A binder at this site on the DUF5105 domain-containing protein from Schaalia cardiffensis faces mixed chemistry. The helices carry leucines and phenylalanines alongside glutamates, so covering the oily surface risks stripping water from charged groups that then need other partners.

The target sequence is: MSSQSAQAETSAPSGSGANQQLVKELKEFGISPSSEQVATLLRADTELAQLENLGLDLQLLAKTFVDKISYEVSDAQVQGDTALVTIRVSIPDFNEEASRGLEEAFTQKVAESGIDPMAPDEATLIKLFSDTVNEYLASSSFPMKSDDFTVEYVRKNGTWEMKDPTDFDRALAEFMGSPQI

The starting binder is a nanobody (VHH): QVQLVESGGGLVQAGGSLRLSCAASGFSIILAVMGWYRQAPGKQRELVAAITSLGRTNYGDSVKGRFTISRGNAKNTVYLQMNSLSVEDTAVYYCARTRTSFNPDLPESDIAYWGQGTQVTVSS

Predicted structure:
């Protein structure tokens, strides 16, 4: 995914808590990790790494996860060449509801597959699980969670840039790895 | 060769705790529904706890709140933490694996493989 930059030269009007022009420009520059970055984070989970070794398509899972992330830039407070930008990030939530939905979907796929339940081919079963996880994750039924992040932007030569994109990436990784409420 | 080997049983006083382990070999537990059954002398075998691949659990009514099932996928092992034991918990405890069904109720008809069992004896 692209690095985050914006082209804005105007200050926000006071009273609304937003520089509406800057908010519009930032909304047009997505703030999304690459699927490679997500895959790296997922591989740090011992169980997911073991599943990948058994045949789960972790690269595809990471891409599907990234495709489900949404960003909403809701506010920008400009002070000279700096701005505090509020970004609402929504990501898939691997909670108990998601686990139940995955298990129900997988049970149905196994029942439809013709696999011998007493002597299943493990590679086929892992492939079927991999497909199920990706399909369910992509669906509108998969639960989502959201949080707000305040991110500092600085203006350099007429272009707004995130001051510390590494800090935002770190905060996002923590959000992806922890429950919000 | 599917094999389930229980350990951690023994004699414990009422109010005490035990942790059972079930080491699996010949298959990966990561996509399995695993569980524990027990059979007390003169009684039918009954479900104690089950855990699905995604961590959903089901407990027998008599052990809810006192027992906790967990899984260690890296060690291919399932655990049963038993707290607040009473003499009614005295039984042989069996590790169990379903066929490919993902029913967290873990009905006995779905059990494909059983361990040999480990004795738990709770003294008053």
């Amino acid at each position: 995914m692209s690095s985050q930059s914006a082209q804005a030269e105007t200050s926000a009007p006071s009273g609304s808590g937003a520089n509406q022009q800057l908010v519009k420009e930032l909304k047009e520059f997505g703030i999304s990790p690459s699927s490679e970055q997500v895959a790296t984070l997922l591989r740090a989970d011992t169980e997911l790494a073991q599943l990948e070794n058994l045949g789960l398509d972790l690269q595809l899972l990471a891409k599907t996860f990234v495709d489900k992330i949404s960003y909403e830039v809701s506010d920008a407070q400009v002070q000279g060449d700096t701005a505090l930008v509020t970004i609402r990030v929504s990501i898939p939530d691997f909670n108990e509801e998601a686990s139940r939905g995955l298990e129900e979907a997988f049970t149905q796929k196994v029942a439809e597959s013709g696999i011998d339940p007493m002597a299943p081919d493990e590679a086929t079963l892992i492939k079927l699980f991999s497909d199920t996880v990706n399909e369910y994750l992509a669906s509108s039924s998969f639960p989502m969670k959201s949080d707000d992040f305040t991110v500092e932007y600085v203006r350099k030569n007429g272009t707004w840039e995130m001051k510390d994109p590494t800090d935002f990436d770190r905060a996002l990784a923590e959000f992806m790895g922890s429950p919000q409420i | 060769q599917v094999q389930l080997v229980e350990s951690g049983g023994g004699l414990v006083q009422a109010g005490g705790s035990l942790r059972l382990s079930c080491a699996a070999s010949g298959f990966s537990i990561i996509l399995a529904v695993m569980g524990w059954y027990r059979q007390a002398p003169g009684k039918q075998r009954e479900l104690v706890a089950a855990i699905t691949s995604l961590g959903r659990t089901n407990y027998g009514d008599s052990v809810k709140g006192r027992f906790t099932i967990s899984r260690g996928n890296a060690k291919n092992t399932v655990y049963l933490q038993m707290n607040s034991l009473s003499v009614e918990d005295t039984a042989v405890y069996y590790c169990a694996r379903t066929r490919t069904s993902f029913n967290p109720d873990l009905p006995e008809s779905d059990i494909a493989y059983w361990g040999q069992g480990t004795q738990v004896t709770v003294s008053s």

Residues are numbered sequentially along each chain, not by an antibody scheme. All structures and outcomes here are computed predictions, and none has been checked by experiment. Each mutant is made from the best design so far and compared with it.

Think of L31P, in CDR1, as a predicted downgrade to binding. Neither the starting design nor this mutant can be placed reliably on the target, so contacts cannot explain the result.

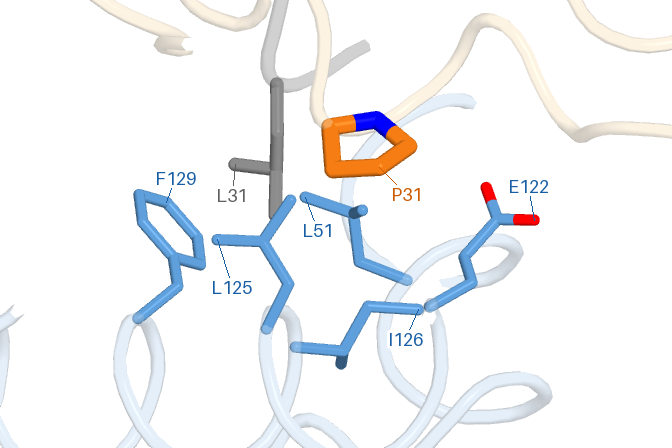
L31P near target L51, E122, L125, I126 and F129, with the old side chain in gray, the new one in orange and target residues in blue. Only one of the repeated predictions is pictured each time, with dashes for its possible hydrogen bonds; some don't hold up in repeat predictions, and the text doesn't count them.

The L31Y swap reduces predicted affinity for the target. Tyrosine brings a bulky ring and a hydroxyl to the same CDR1 position, but the binding geometry remains too uncertain to say what they meet.

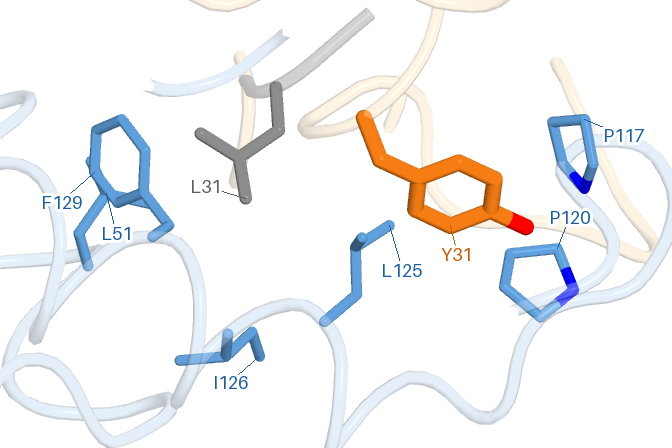
L31Y with target L51, P117, P120, L125, I126 and F129.

With R56Y, in CDR2, interaction with the target is expected to be disfavoured. An aromatic ring replaces a positive charge, again without a dependable structure to interpret. The starting design stays in place.

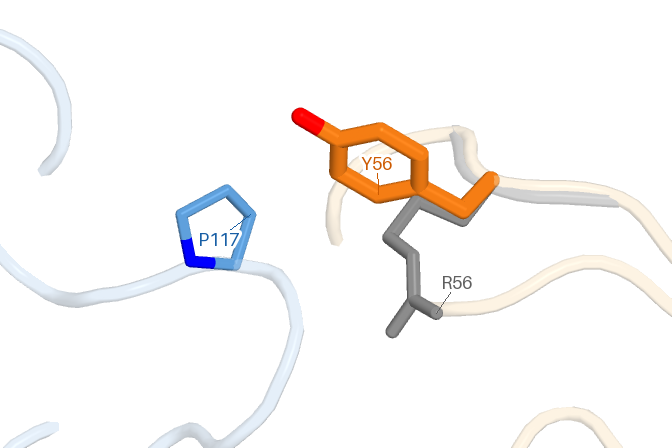
R56Y near target P117, with the old binder laid onto the new pose.

Think of S53M/F102S as a large upgrade to modelled binding. The nanobody now has a credible position, with M53 in CDR2 lying against target E103, F106 and F129, while S102 in CDR3 only grazes target T107. Methionine is long, flexible and nonpolar, which plausibly lets it fit against aromatic rings beyond serine's reach. This mutant alone cannot divide the credit between the swaps, and both are carried forward.

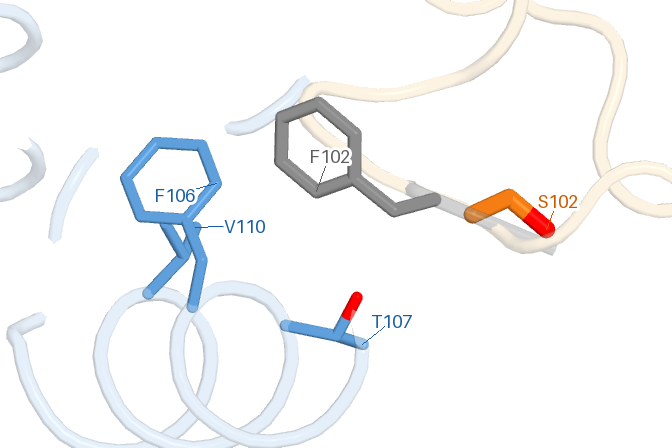
F102S beside target F106, T107 and V110.

The paired CDR3 swaps R99P/T100P are roughly neutral for predicted affinity. Binder position 99 keeps target P117 but lets go of M118. Binder T100 touches target V110 and L125 and makes a backbone hydrogen bond to P117, whereas proline, which has no amide hydrogen, rests on target F106 instead. Binder R56 also loses its salt bridge to target E96. New contacts from binder I30 and S102 to target E47 and E104, respectively, may compensate. Neither proline is kept.

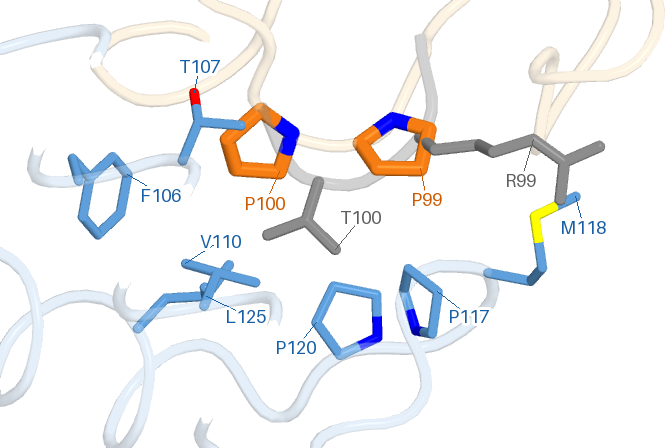
R99P/T100P among target F106, V110, P117, M118 and L125.

In the T100N/S102R mutant, the computed interaction is disfavoured. Arginine at binder position 102 reaches target F106 and T107, more than serine manages. However, binder N100 only skims target P117, giving up threonine's backbone bond there and its contacts with target V110 and L125. That loss may outweigh the gain, though the swaps are not tested separately.

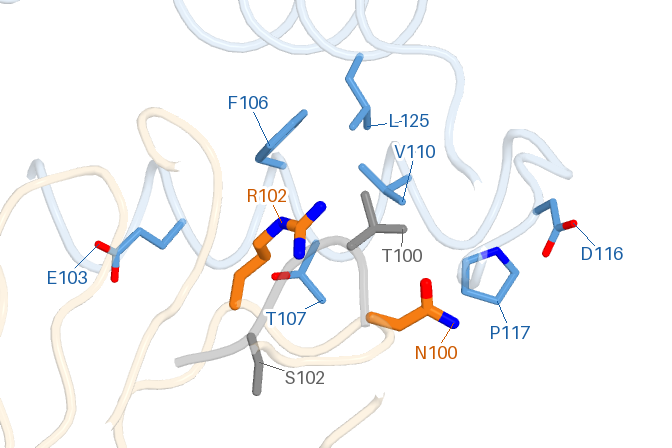
T100N/S102R with target F106, T107, V110, P117 and L125.

Think of L31F as a neutral swap for predicted binding. The ring retains leucine's contacts with target L125, I126 and F129, and exchanges L51 for F106. Elsewhere, the backbone hydrogen bonds from binder S28 to target E122 and from binder T100 to target P117 disappear, as does the salt bridge from binder R56 to target E96. Aromatic burial perhaps offsets those polar losses. Leucine stays.

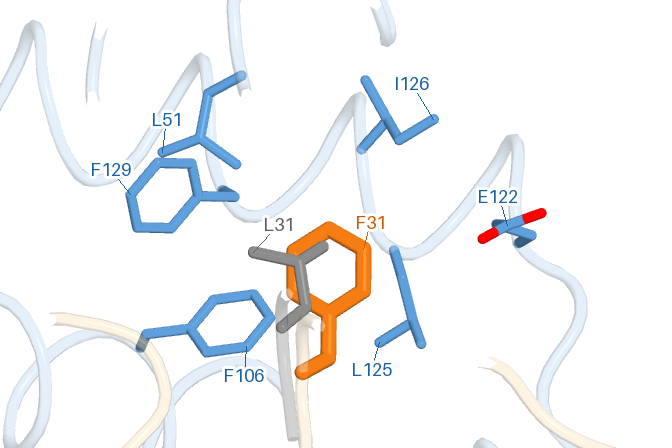
L31F among target L51, F106, L125, I126 and F129.

The I30L/T100R pair lowers modelled affinity. In CDR1, L30 keeps isoleucine's contact with target L51 and adds target E47, which binder N73 now touches too. The arginine in CDR3 merely brushes target T107, and threonine's hold on target V110, P117 and L125 is gone. A long, charged side chain seems ill suited to that nonpolar patch, although I30L may share the blame.

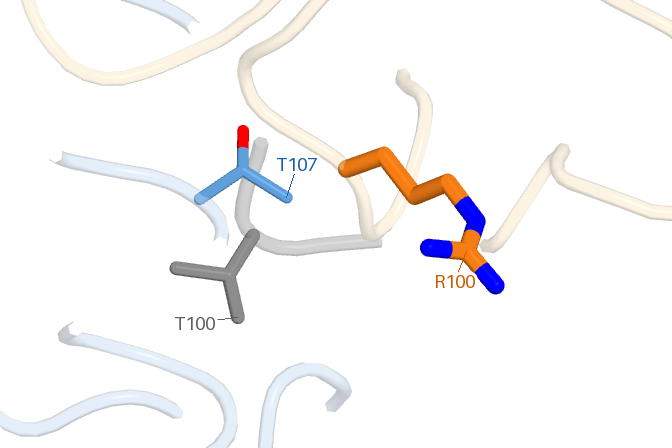
T100R near target T107, with the old binder superimposed on the new pose.

With T100V, interaction with the target is predicted to be favoured. Valine preserves the backbone bond to target P117 and the contacts with V110 and L125, and adds packing against target P117 and P120. It has nearly threonine's shape, with a methyl in place of the hydroxyl, which probably suits these hydrocarbon neighbours better. Binder R97 also gains a hydrogen bond to the backbone of target M118, while binder I30 and L31 reach target E47 and L54, respectively. This becomes the best design so far.

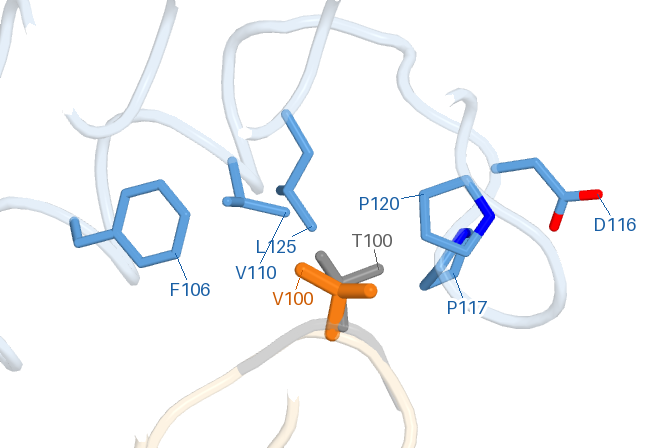
T100V with target V110, P117, P120 and L125.

Think of R99F, next door in CDR3, as a downgrade to computed binding. Arginine lies against target P117, whereas phenylalanine sits on target P120 and L125. The effects extend to CDR1, where binder L31 moves from target L54 and E122 to L125 and F129, and binder S28 loses a hydrogen bond to target E122. The ring finds oily partners, but apparently at the price of disturbing another loop.

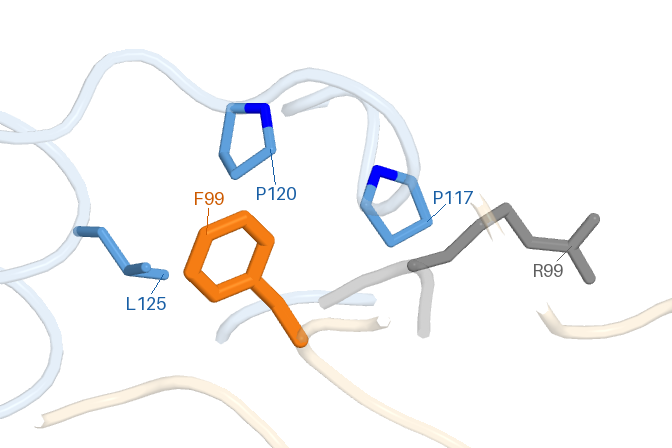
R99F near target P117, P120 and L125, with the old binder laid onto the new pose.

The L31F swap, now made alongside binder V100, reduces predicted affinity. Leucine here touches target L54, E122 and I126; phenylalanine keeps only I126 and turns to target F106, L125 and F129. Binder S28 loses its backbone bond to target E122, binder I30 leaves target E47, and binder L54 leaves target F129. A previously neutral swap may now be costly because it undoes the CDR1 arrangement that came with valine.

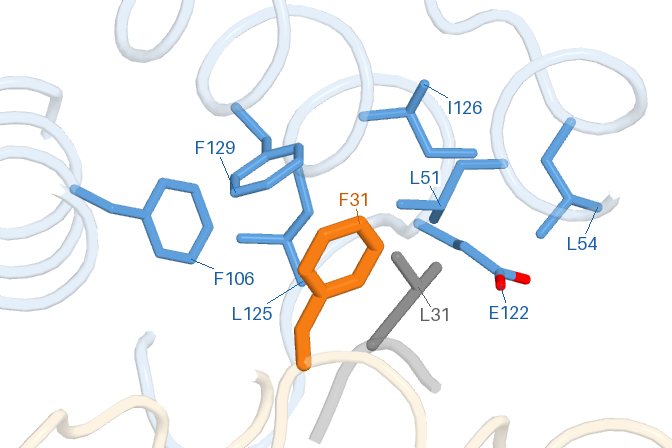
L31F with target L54, F106, E122, L125, I126 and F129.

Under S102F, the modelled interaction is essentially unaffected. Restoring the original phenylalanine trades serine's contact with target E103 for a backbone hydrogen bond to target T107, which needs no particular side chain. This suggests that S53M drives most of the earlier large gain, with the caveat that T100V has since changed the loop. Serine is retained.

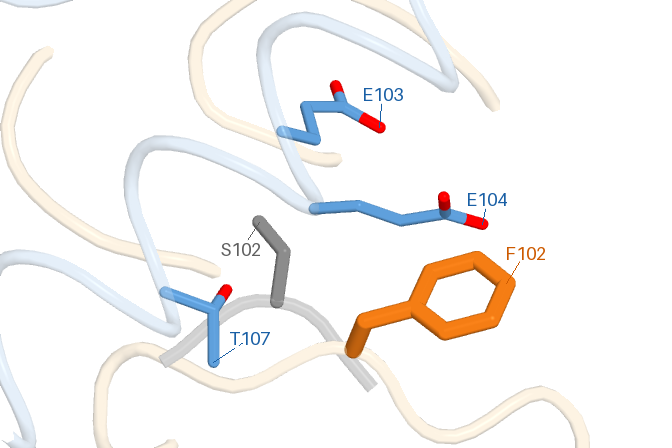
S102F beside target E103, E104 and T107.

Think of L54N, in the binder's CDR2, as a step down in predicted binding. Leucine nestles among target S99, L102, E103 and F129. Asparagine forms hydrogen bonds to target E103 and the S99 backbone but abandons L102 and F129, and binder S28 loses its hydrogen bonding to target E122. The new bonds largely replace bonds to water, so they probably cannot repay the lost hydrophobic burial.

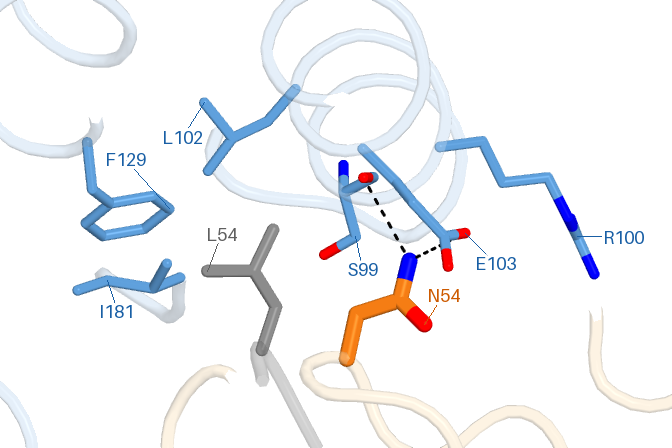
Binder L54N with target S99, L102, E103 and F129.

Together, M53I/R99F weaken computed affinity. Binder I53 keeps methionine's partners, target F106 and F129, and adds E103. Binder F99 spreads beyond target P117 to V110, I115, D116, P120 and L125. Yet binder S28 again loses a hydrogen bond to target E122, and binder L31 leaves target L54 and E122. R99F alone brings those same losses, so the effect of isoleucine remains unresolved.

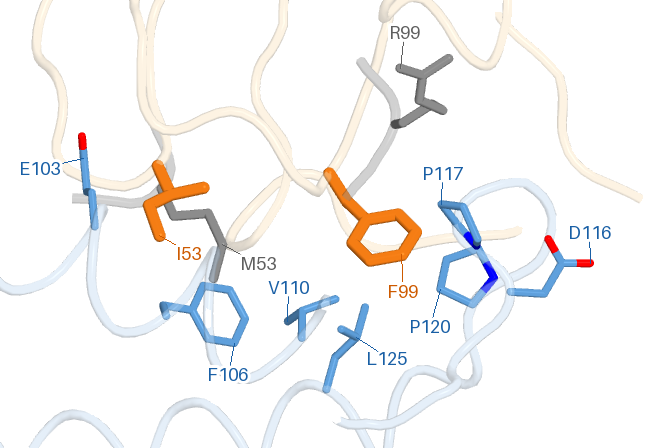
M53I/R99F among target E103, F106, V110, P117, P120 and L125.

With S101G, in CDR3, interaction with the target is expected to be favoured. Serine makes only glancing contact with target T107, while glycine forms a hydrogen bond to it through the backbone. Glycine permits backbone angles that other residues resist, which may let the loop turn toward the helix. Binder V100 loses contact with target V110, but the mutant still becomes the best design so far.

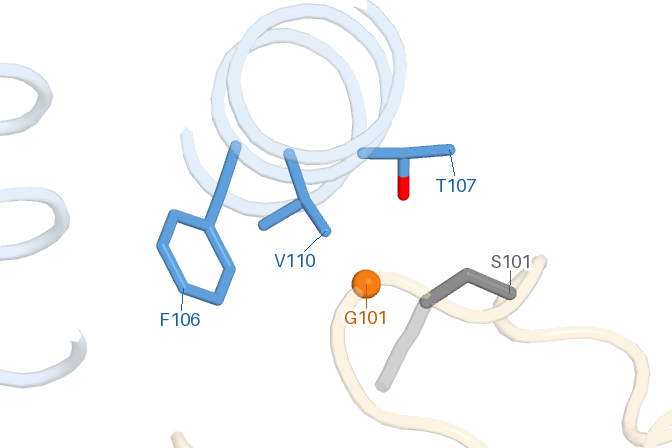
S101G beside target F106, T107 and V110.

Think of binder L54H as a predicted setback for binding. Histidine keeps leucine's contacts with target S99 and L102 and adds hydrogen bonds to target E103 and the I181 backbone, but it loses target F129. Binder S28 also gives up a hydrogen bond to target E122, and binder L31 slips off target L54 and E122. As with asparagine, polar bonding here seems a poor exchange for contact with the aromatic ring and an undisturbed CDR1.

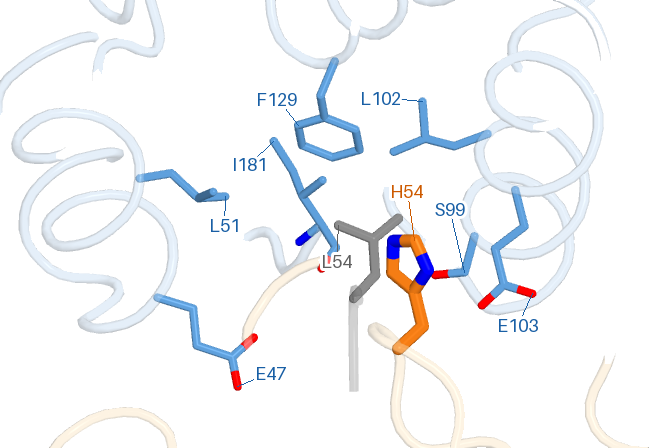
Binder L54H with target S99, L102, E103, F129 and I181.

The L31F swap, made with binder G101 in place, lowers modelled affinity. Leucine touches target L54, E122 and L125, while the ring settles once more on target F106, L125, I126 and F129. CDR2 gains contacts with target E103, but binder I30 loses target E47 and Q50, and binder S28 loses a hydrogen bond to target E122. The larger residue appears to draw CDR1 away from its partners.

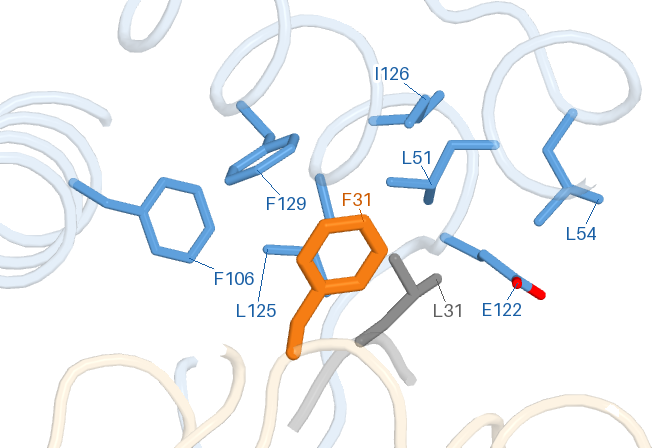
L31F near target L51, L54, F106, E122, L125 and F129.

Under I30R, the predicted interaction is disfavoured. Isoleucine rests against target E47, Q50 and L51; arginine stays on the latter two, forming a salt bridge to E47 and a hydrogen bond to Q50. That looks attractive locally, but binder S28 loses its backbone bond to target E122 and binder L31 shifts from target L54 and E122 toward I126 and F129. This rearrangement, or the cost of partly dehydrating a charge, may outweigh the new bonds.

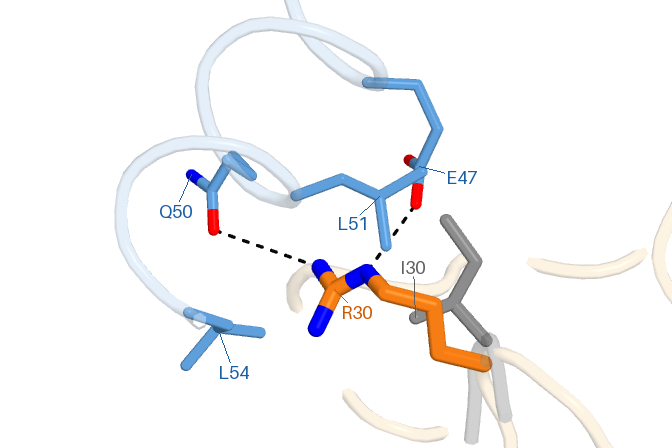
I30R with target E47, Q50, L51 and L54.

The best design overall carries S53M/T100V/S101G/F102S. It is predicted to bind far better than the start, with moderate confidence in the modelled interface.

Its sequence is: QVQLVESGGGLVQAGGSLRLSCAASGFSIILAVMGWYRQAPGKQRELVAAITMLGRTNYGDSVKGRFTISRGNAKNTVYLQMNSLSVEDTAVYYCARTRVGSNPDLPESDIAYWGQGTQVTVSS

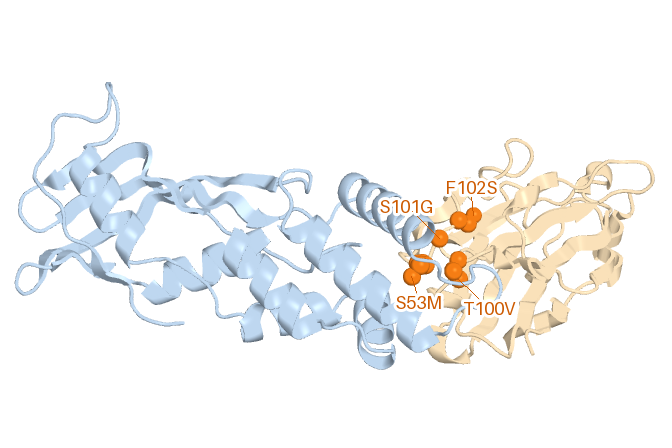
The whole final complex, with the target in pale blue, the binder in pale orange and side chains that differ from the start as orange spheres.

For this target, the predictions favour a core of medium-sized, nonaromatic hydrophobic side chains. In CDR2, that means methionine at 53 against target F106 and F129, and leucine at 54 against target L102 and F129. In CDR1, it means isoleucine at 30 on target L51, and leucine at 31 on target L54 and L125. CDR3 does best with valine at 100, whose backbone bonds to target P117, and glycine at 101, whose backbone bonds to target T107. Binder position 102 accepts either serine or phenylalanine.

Polar contacts surround that core in the model. Binder S28 bonds to target E122, binder T52 to target E103, and binder R97 and Y113 to the backbone of the target loop at M118. Binder R56 forms salt bridges with target E96 and E103, despite lying near target R100, and framework R71 pairs with target E47. Most of these positions are not varied, so their individual worth is uncertain.

The predictions argue against polar replacements at binder 54, arginine at 30, phenylalanine at 99, and proline or aromatic rings at 31. Asparagine and arginine at binder 100 also look unpromising, though they appear only in paired swaps. Added local contacts often come with poorer predicted binding when CDR1 loosens from target L54 and E122, so the favoured swaps are those that improve the local fit while leaving that loop seated.